Mutations in a nanobody against Penicillium PhzF

The target is the phenazine biosynthesis PhzF protein from Penicillium.

Target sequence: MKEAKVHVLRVSPPSPEGEDTIAVMLNAKDMPNQEMREVALRQGHMSGFVFPTPVGFEFCHYEIRFWTPQCELVRCSHVMIGTVWLLSKLGVTLQDNLRILTKCGLMDARSTKAVVNTDSTKGATWDI

Starting nanobody, numbered sequentially along the chain: QVQLVETGGGSVQAGDSLTLSCAASERIYDDDALGWYRQVPGKEREPVAALHEAIDPPNYADSVEGRFTISRDNAKNTMYLRMSSLKPEDTAVYYCAAKSTEEPLELIEYWGQGTQVTVSS

Backbone model:
């Protein structure tokens, strides 16, 4: 069993449902659906899971899966924004424009000004 | 407190190869973001290469892609930057970094002191 950190972020503005908190796991390689669901349940938040790109998709930088405590989503802009911000802030990504594989297809995310709040930092954000 | 120490810098001629090492004083975890950065006087520090479990292959700046390779050896708690086909434009101070978060969410950055690489034409 691989132990991996879950990052909890606040993303503004809140979702239409009023949720501003998301969870992100940057290392979800080989993680089955049941484990992703269990993480989302434990966190109680919309959650993002970053995978290496599948074979044949080397032109993409990342694959991201989205889960709520109840189900998987094919897209989630709050989670996407927070995940991309975190990848940039940690220096994992070097590009201003990211190509991300999702369940609803390929998405481009580029660096723009928006706000992702943390306890002690003001971060760069990404336009989905 | 994690300390990062770069070694392997020096002066070489264009076309040469050089390998930088970055040894960490404490364990670097698998989900930490590892990277090499460089700084030319008068410019901001720029990213060169990044390594993380979520990316394969590692990310490289366009200016070094195909010439530089980042890697890590978990048993030695060390990361490397192998630089080949060096150009005068690669002259800079090179820094290694390890970045993570802690709870409550705080950005944690550890930086080395830097090592000079000089490439003569």
């Amino acid at each position: 069993m691989k132990e991996a950190k879950v990052h909890v972020l606040r993303v503004s503005p809140p979702s239409p449902e009023g949720e501003d908190t998301i969870a992100v796991m940057l290392n979800a390689k080989d993680m089955p659906n049941q484990e992703m669901r269990e993480v989302a349940l434990r966190q109680g938040h919309m959650s993002g899971f970053v995978f290496p790109t599948p074979v044949g998709f080397e032109f993409c930088h990342y694959e991201i899966r989205f889960w709520t405590p109840q189900c998987e989503l094919v897209r989630c802009s709050h989670v996407m924004i927070g995940t991309v911000w975190l990848l940039s802030k940690l220096g994992v990504t070097l590009q201003d424009n990211l190509r991300i594989l999702t369940k609803c297809g390929l998405m481009d995310a580029r660096s723009t000004k928006a706000v992702v709040n943390t306890d002690s930092t003001k971060g760069a954000t990404w336009d989905i | 407190q994690v300390q990062l120490v770069e070694t392997g810098g020096g002066s070489v001629q264009a076309g040469d190869s050089l390998t930088l090492s970055c040894a960490a004083s404490e364990r670097i975890y698998d989900d930490d973001a590892l990277g090499w950065y460089r700084q030319v006087p008068g410019k901001e520090r720029e990213p060169v290469a990044a390594l993380h479990e979520a990316i394969d292959p590692p990310n490289y700046a366009d200016s070094v892609e195909g010439r530089f390779t980042i890697s890590r050896d978990n048993a030695k708690n060390t990361m490397y930057l192998r630089m080949s086909s060096l150009k005068p434009e690669d002259t800079a101070v090179y820094y290694c970094a390890a970045k993570s978060t802690e709870e409550p969410l705080e950005l944690i950055e550890y930086w080395g002191q830097g090592t000079q690489v000089t490439v003569s034409s």

All structures and binding outcomes described here are computational predictions, not measurements.

Variant 1 carries A50F and I55E in CDR2. In the starting design, the initial baseline, both residues lie against target V92, and I55 also meets target Y62. Predicted affinity decreases, and the baseline stands. No reliable pose emerges, but a bulky ring and a new charge may each suit this hydrophobic patch poorly.

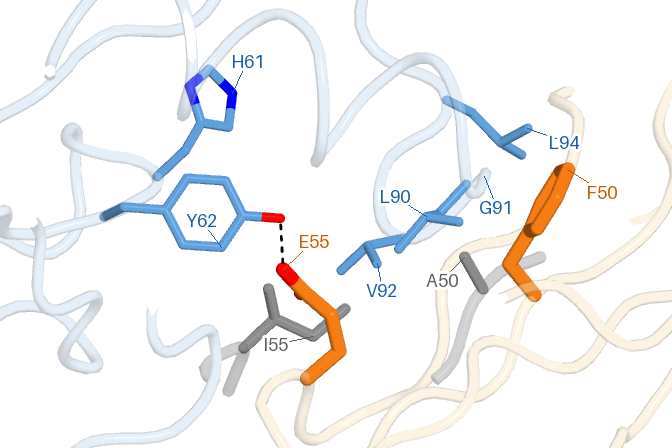
A50F and I55E near target Y62, V92 and L94, with old side chains gray, new ones orange and target residues blue. The close-ups each come from a single predicted structure, whose polar contacts are dashed; the description keeps to bonds found in a majority of the models.

Variant 2 combines D31N and D56V. D31 in CDR1 rests on target K5 and hydrogen-bonds to its backbone, while D56 in CDR2 has no stable partner. Predicted affinity is essentially unchanged, and neither mutation is kept. Binder N31 only grazes the target and S100 loses its bond to target K5, but V56 meets target P52 and bonds through its backbone to target T53. Gains and losses may cancel.

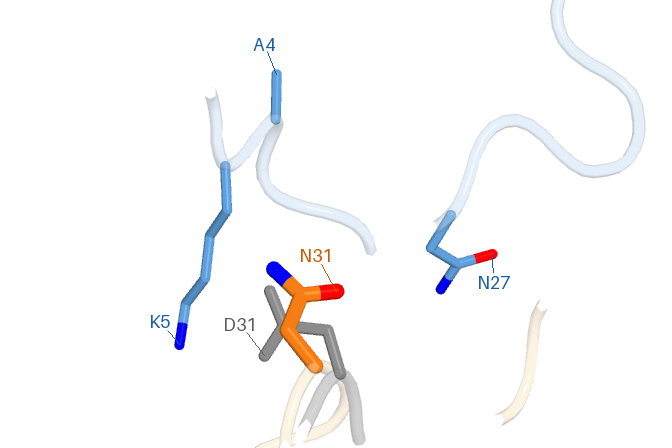
D31N beside target A4, K5 and N27.

Variant 3 makes D56Y alone, at the same unengaged position. The mutation is predicted to be harmless but brings no gain, and it is dropped. The tyrosine merely brushes target T53, C60 and H61, probably burying too little surface to matter.

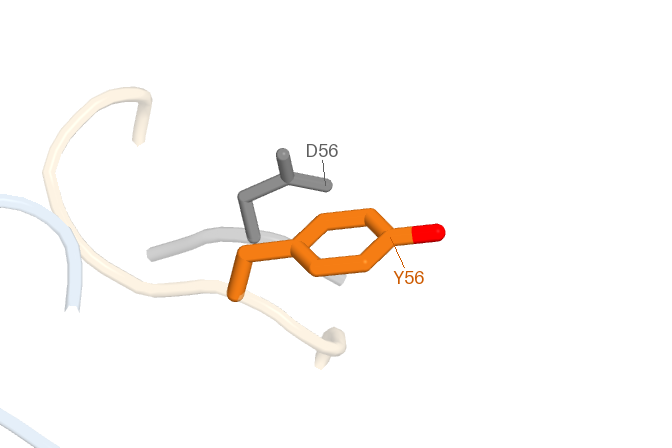
D56Y, with no target residue close enough to draw.

Variant 4 alters CDR3 with E103Y, L105G and E106D. L105 sits against target L9, whereas the two glutamates make little or no contact. It is a better predicted binder and becomes the baseline. Binder Y103 packs against target V8, and P104 forms a backbone-to-backbone hydrogen bond with target R10, although some contact with target K5, H7 and L9 is lost. The aromatic ring or a more flexible loop could be responsible, but their effects are not separated.

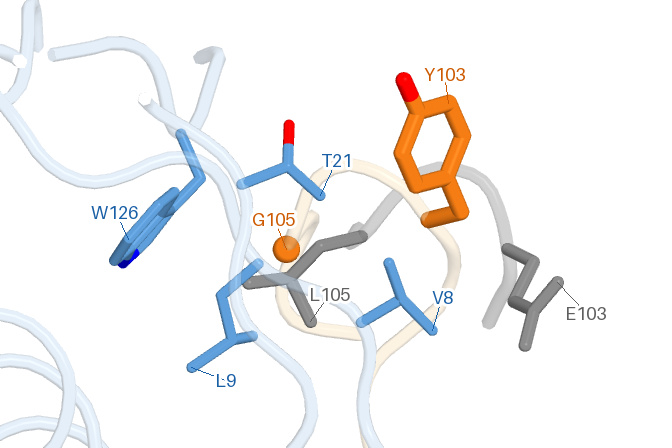
L105G and E103Y near target V8, L9, T21 and W126, with the old binder laid onto the new pose.

Variant 5 introduces H52V and Y103T. H52 in CDR2 contacts target L26 and V92, and Y103 contacts target V8. Predicted affinity decreases sharply, and both are discarded. The complex cannot be modelled with confidence; the smaller side chains may leave these hydrophobic residues uncovered.

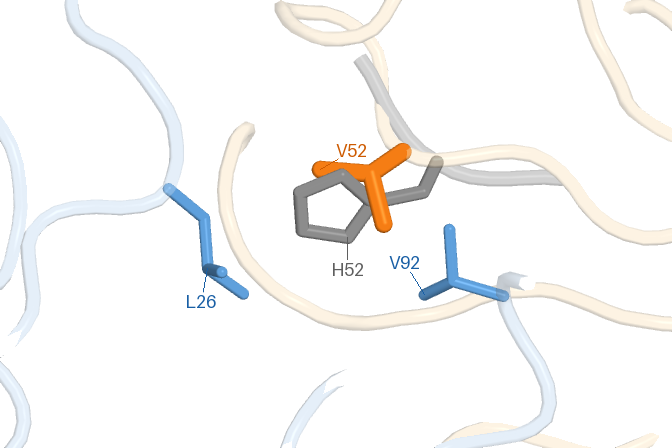
H52V beside target L26 and V92.

Variant 6 places S100D and T101D in CDR3. S100 skims target K5, H7 and L90, while T101 hydrogen-bonds to target H7 and, through its own backbone, to target K5. The pair is predicted to be very harmful and is rejected. There is no dependable pose, but burying adjacent carboxylates may cost more than the nearby target lysine repays.

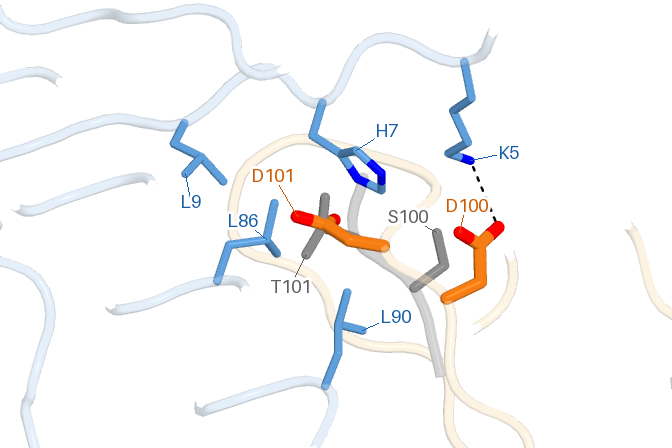
S100D and T101D near target K5, H7 and L90.

Variant 7 makes A33V in CDR1, where the alanine touches target L90. Predicted affinity increases, and the mutation joins the baseline. The valine reaches both target L90 and V92, while binder H52 gives up its contact with the latter. The added methyl groups probably fill space over this hydrophobic surface.

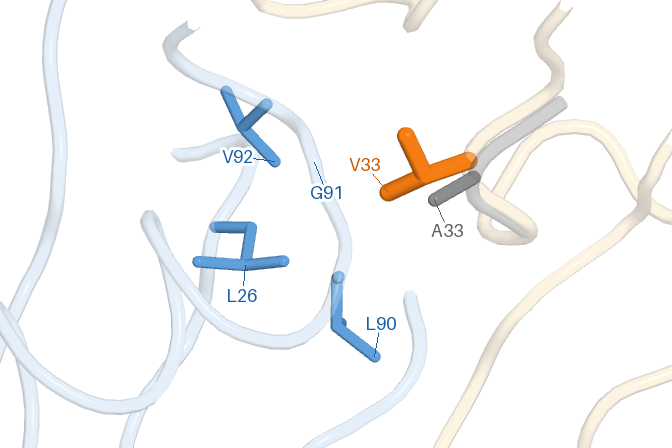
A33V among target L26, L90, G91 and V92.

Variant 8 carries H52F, S100I and Y103E. H52 lies on target L26 and Y103 on target V8, while S100 makes only glancing contact. It is a much poorer predicted binder and is set aside. The pose shifts: binder F52 covers target L26 and V92, but I100 and E103 find no stable partners, E53 leaves target N27, and I55 trades target V92 for Y62. The rearrangement may explain the loss, though no single mutation can be blamed.

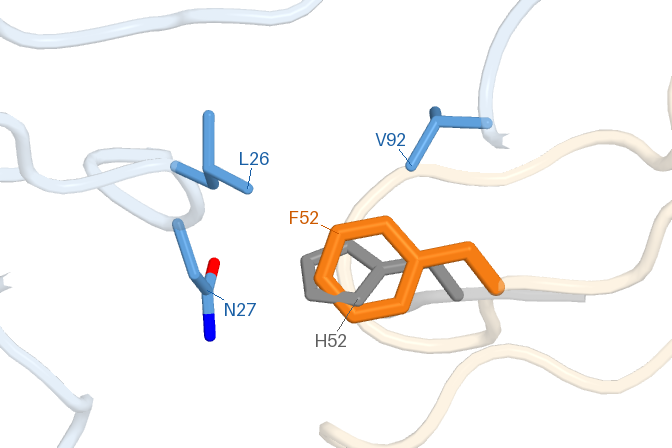
H52F near target L26, N27 and V92.

Variant 9 makes P104R in CDR3. The proline shares a backbone hydrogen bond with target R10 and rests on target T118. The mutation is predicted to be harmful, so the baseline is unchanged. The arginine only grazes target V8, and binder Y103 no longer packs there, although S100 regains its bond to target K5. Proline may help hold the loop against the target.

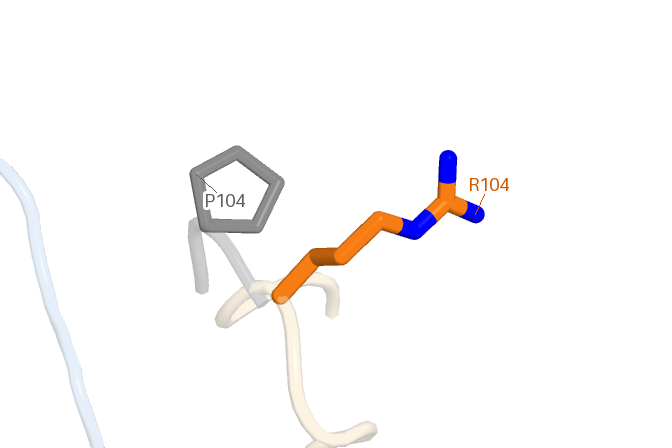
P104R, with the old binder laid onto the new pose and no target residue close enough to draw.

Variant 10 combines V33I, I55V and D106N. V33 contacts target L90 and V92, I55 contacts target V92, and D106 brushes target T118 and S120. Predicted affinity decreases greatly, and none is retained. Without a reliable pose the cause is unclear, although isoleucine may overfill the space that valine fits at binder position 33.

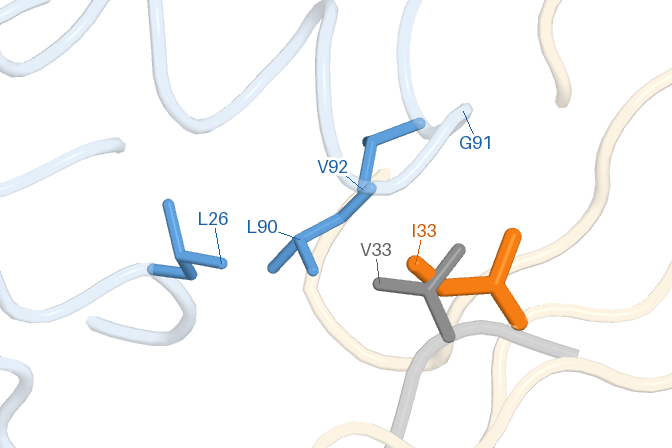
V33I among target L26, L90, G91 and V92.

Variant 11 pairs I55L with P104R. I55 lies against target V92, and P104 engages target R10 and T118. The result is a better predicted binder, and both mutations enter the baseline. Binder L55 packs against target V50, F51 and Y62, while R104 sits near the like charge of target R10. Binder D31 and N59 gain hydrogen bonds to target H7 and Y62, respectively, and E53 loses target N27. Since P104R alone lowers predicted affinity, the gain likely comes from leucine, whose branching appears to suit this hydrophobic pocket.

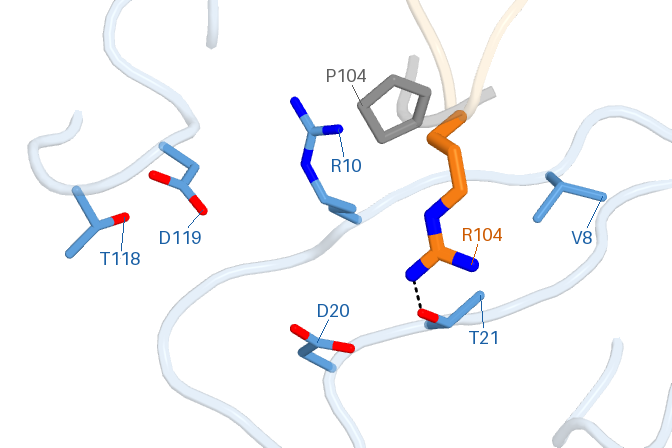
P104R near target V8, R10, D20 and T118.

Variant 12 alters CDR3 with K99S, S100R and L107V. K99 lies along target L90, L107 meets target K89, and S100 skims the surface. The set is predicted to be strongly harmful and is dropped. No trustworthy pose results; shortening side chains may remove packing against the target helix that carries K89 and L90.

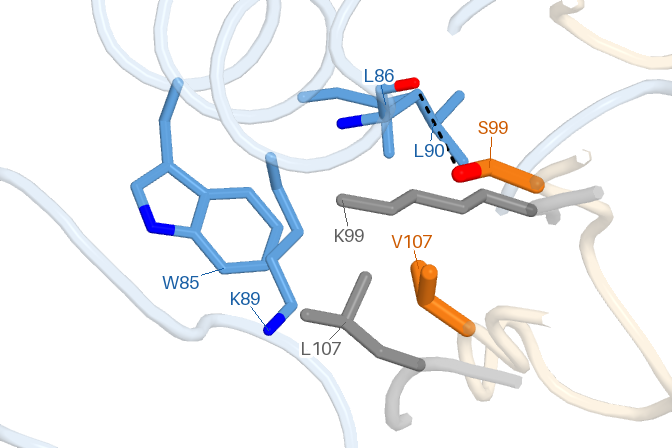
K99S and L107V beside target W85, L86, K89 and L90.

Variant 13 carries R27I and L55M. R27 in CDR1 has no stable partner, and L55 occupies the pocket of target V50, F51 and Y62. Predicted affinity decreases markedly, and the baseline holds. Binder I27 remains unengaged, M55 contacts target V92 instead of the pocket, and D56 loses a salt bridge that it makes with target K29 in the baseline. Vacating the pocket is a plausible cause, though the mutations are not tested separately.

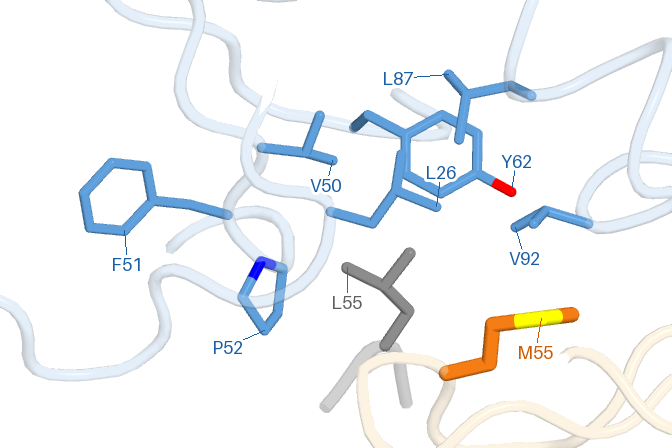
L55M near target V50, F51, Y62 and V92.

Variant 14 introduces A54D and D56I in CDR2. A54 touches target N27, and D56 pairs with target K29. It is a far poorer predicted binder and is discarded. Binder D54 makes no lasting contact, and I56 settles on target Y62 as L55 loses it. The missing salt bridge and the disturbed leucine packing may both contribute.

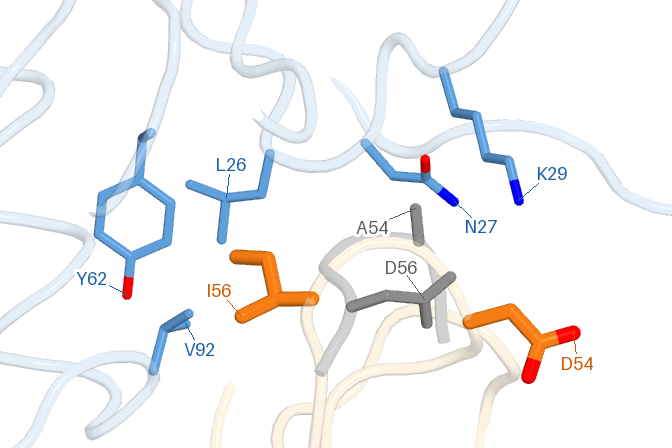
A54D and D56I near target N27, K29 and Y62.

Variant 15 combines D56E and T101G. D56 forms the salt bridge to target K29, and T101 hydrogen-bonds to target K5 and H7 while packing against the histidine. Predicted affinity decreases steeply, and neither is kept. Both new residues make only faint contact. Glutamate may be too long for the salt bridge, and glycine has no side chain to offer target H7.

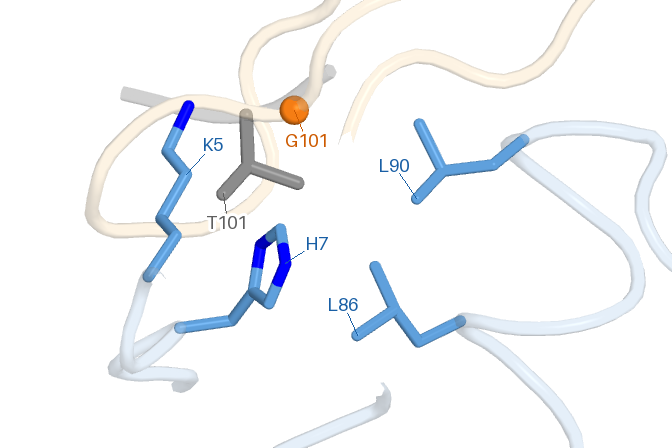
T101G near target K5, H7, L86 and L90.

Variant 16 makes S100R and L107V. S100 lightly touches target K5, H7 and L90, and L107 rests on target K89. The pair is predicted to be helpful and is carried forward. Binder V107 packs against target W85, K89 and L90, T101 gains a hydrogen bond to target K5, and R100 only brushes target L90. The compact valine may seat better on the helix, although its effect is not isolated. Variant 12 differs only by K99S, which points to the loss of binder K99 as the damaging change there.

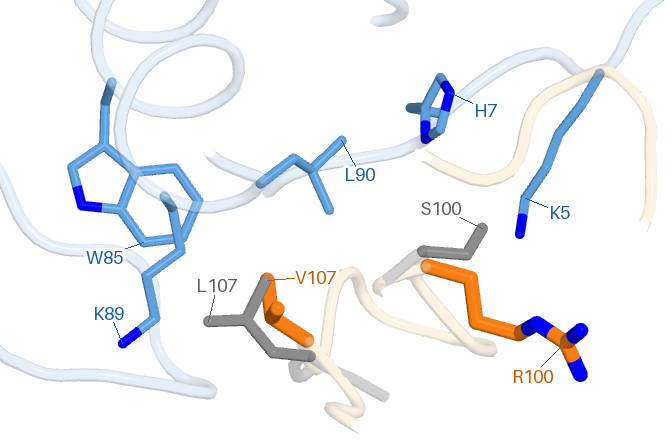
S100R and L107V near target K5, H7, W85, K89 and L90.

Variant 17 carries L55V and G105R. L55 contacts target V50, F51 and Y62, while G105 skims target V8 and L9. It is a much poorer predicted binder and is rejected. Binder V55 only grazes target V92, N59 loses its bond to target Y62, and R105 makes little contact. Valine is probably too short for the pocket, and new contacts from binder Y103 and R104 to target V8 apparently do not compensate.

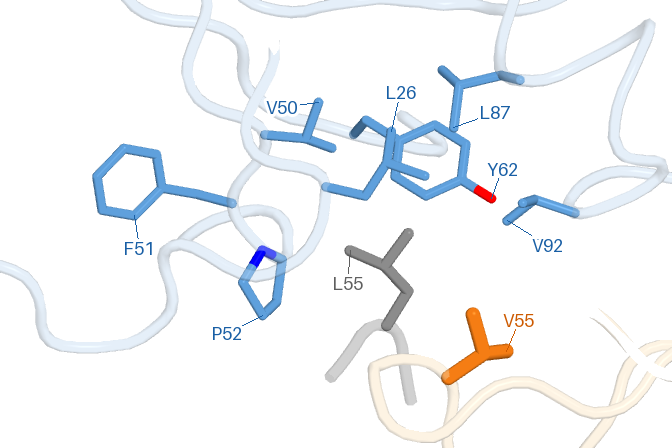
L55V near target V50, F51, Y62 and V92.

Variant 16 is the best design overall and a far better predicted binder than the start. It carries A33V, I55L, S100R, E103Y, P104R, L105G, E106D and L107V.

Final nanobody: QVQLVETGGGSVQAGDSLTLSCAASERIYDDDVLGWYRQVPGKEREPVAALHEALDPPNYADSVEGRFTISRDNAKNTMYLRMSSLKPEDTAVYYCAAKRTEYRGDVIEYWGQGTQVTVSS

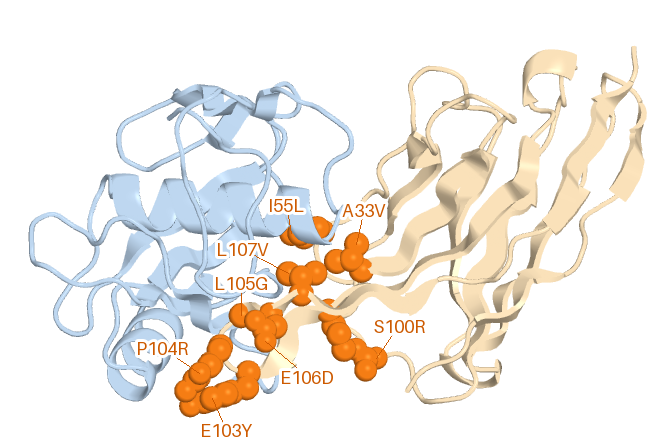
The final complex, with the target pale blue, the binder pale orange and side chains that differ from the start as orange spheres.

The predictions favor closely fitted aliphatic side chains on this target's hydrophobic surface: valine at binder position 33 against target L90 and V92, leucine at 55 against target V50, F51 and Y62, and valine at 107 against target W85, K89 and L90. They also favor keeping the long side chain of binder K99 on target L90. Binder P47, A50, H52 and A54 complete the packing, on target L94, V92, L26 and N27, respectively. Short polar side chains supply the hydrogen bonds, from binder D31 to target H7, T101 to target K5 and H7, and N59 to target Y62 and the V92 backbone.

The predictions disfavor serine at binder position 99 and, as a lone mutation, arginine at 104. Variants that put valine, methionine or glutamate at 55, enlarge V33 or A50, replace H52 or T101, or add an acidic residue at 54 or 100 are also poorer predicted binders. Those mutations all occur alongside others, so their individual costs remain uncertain.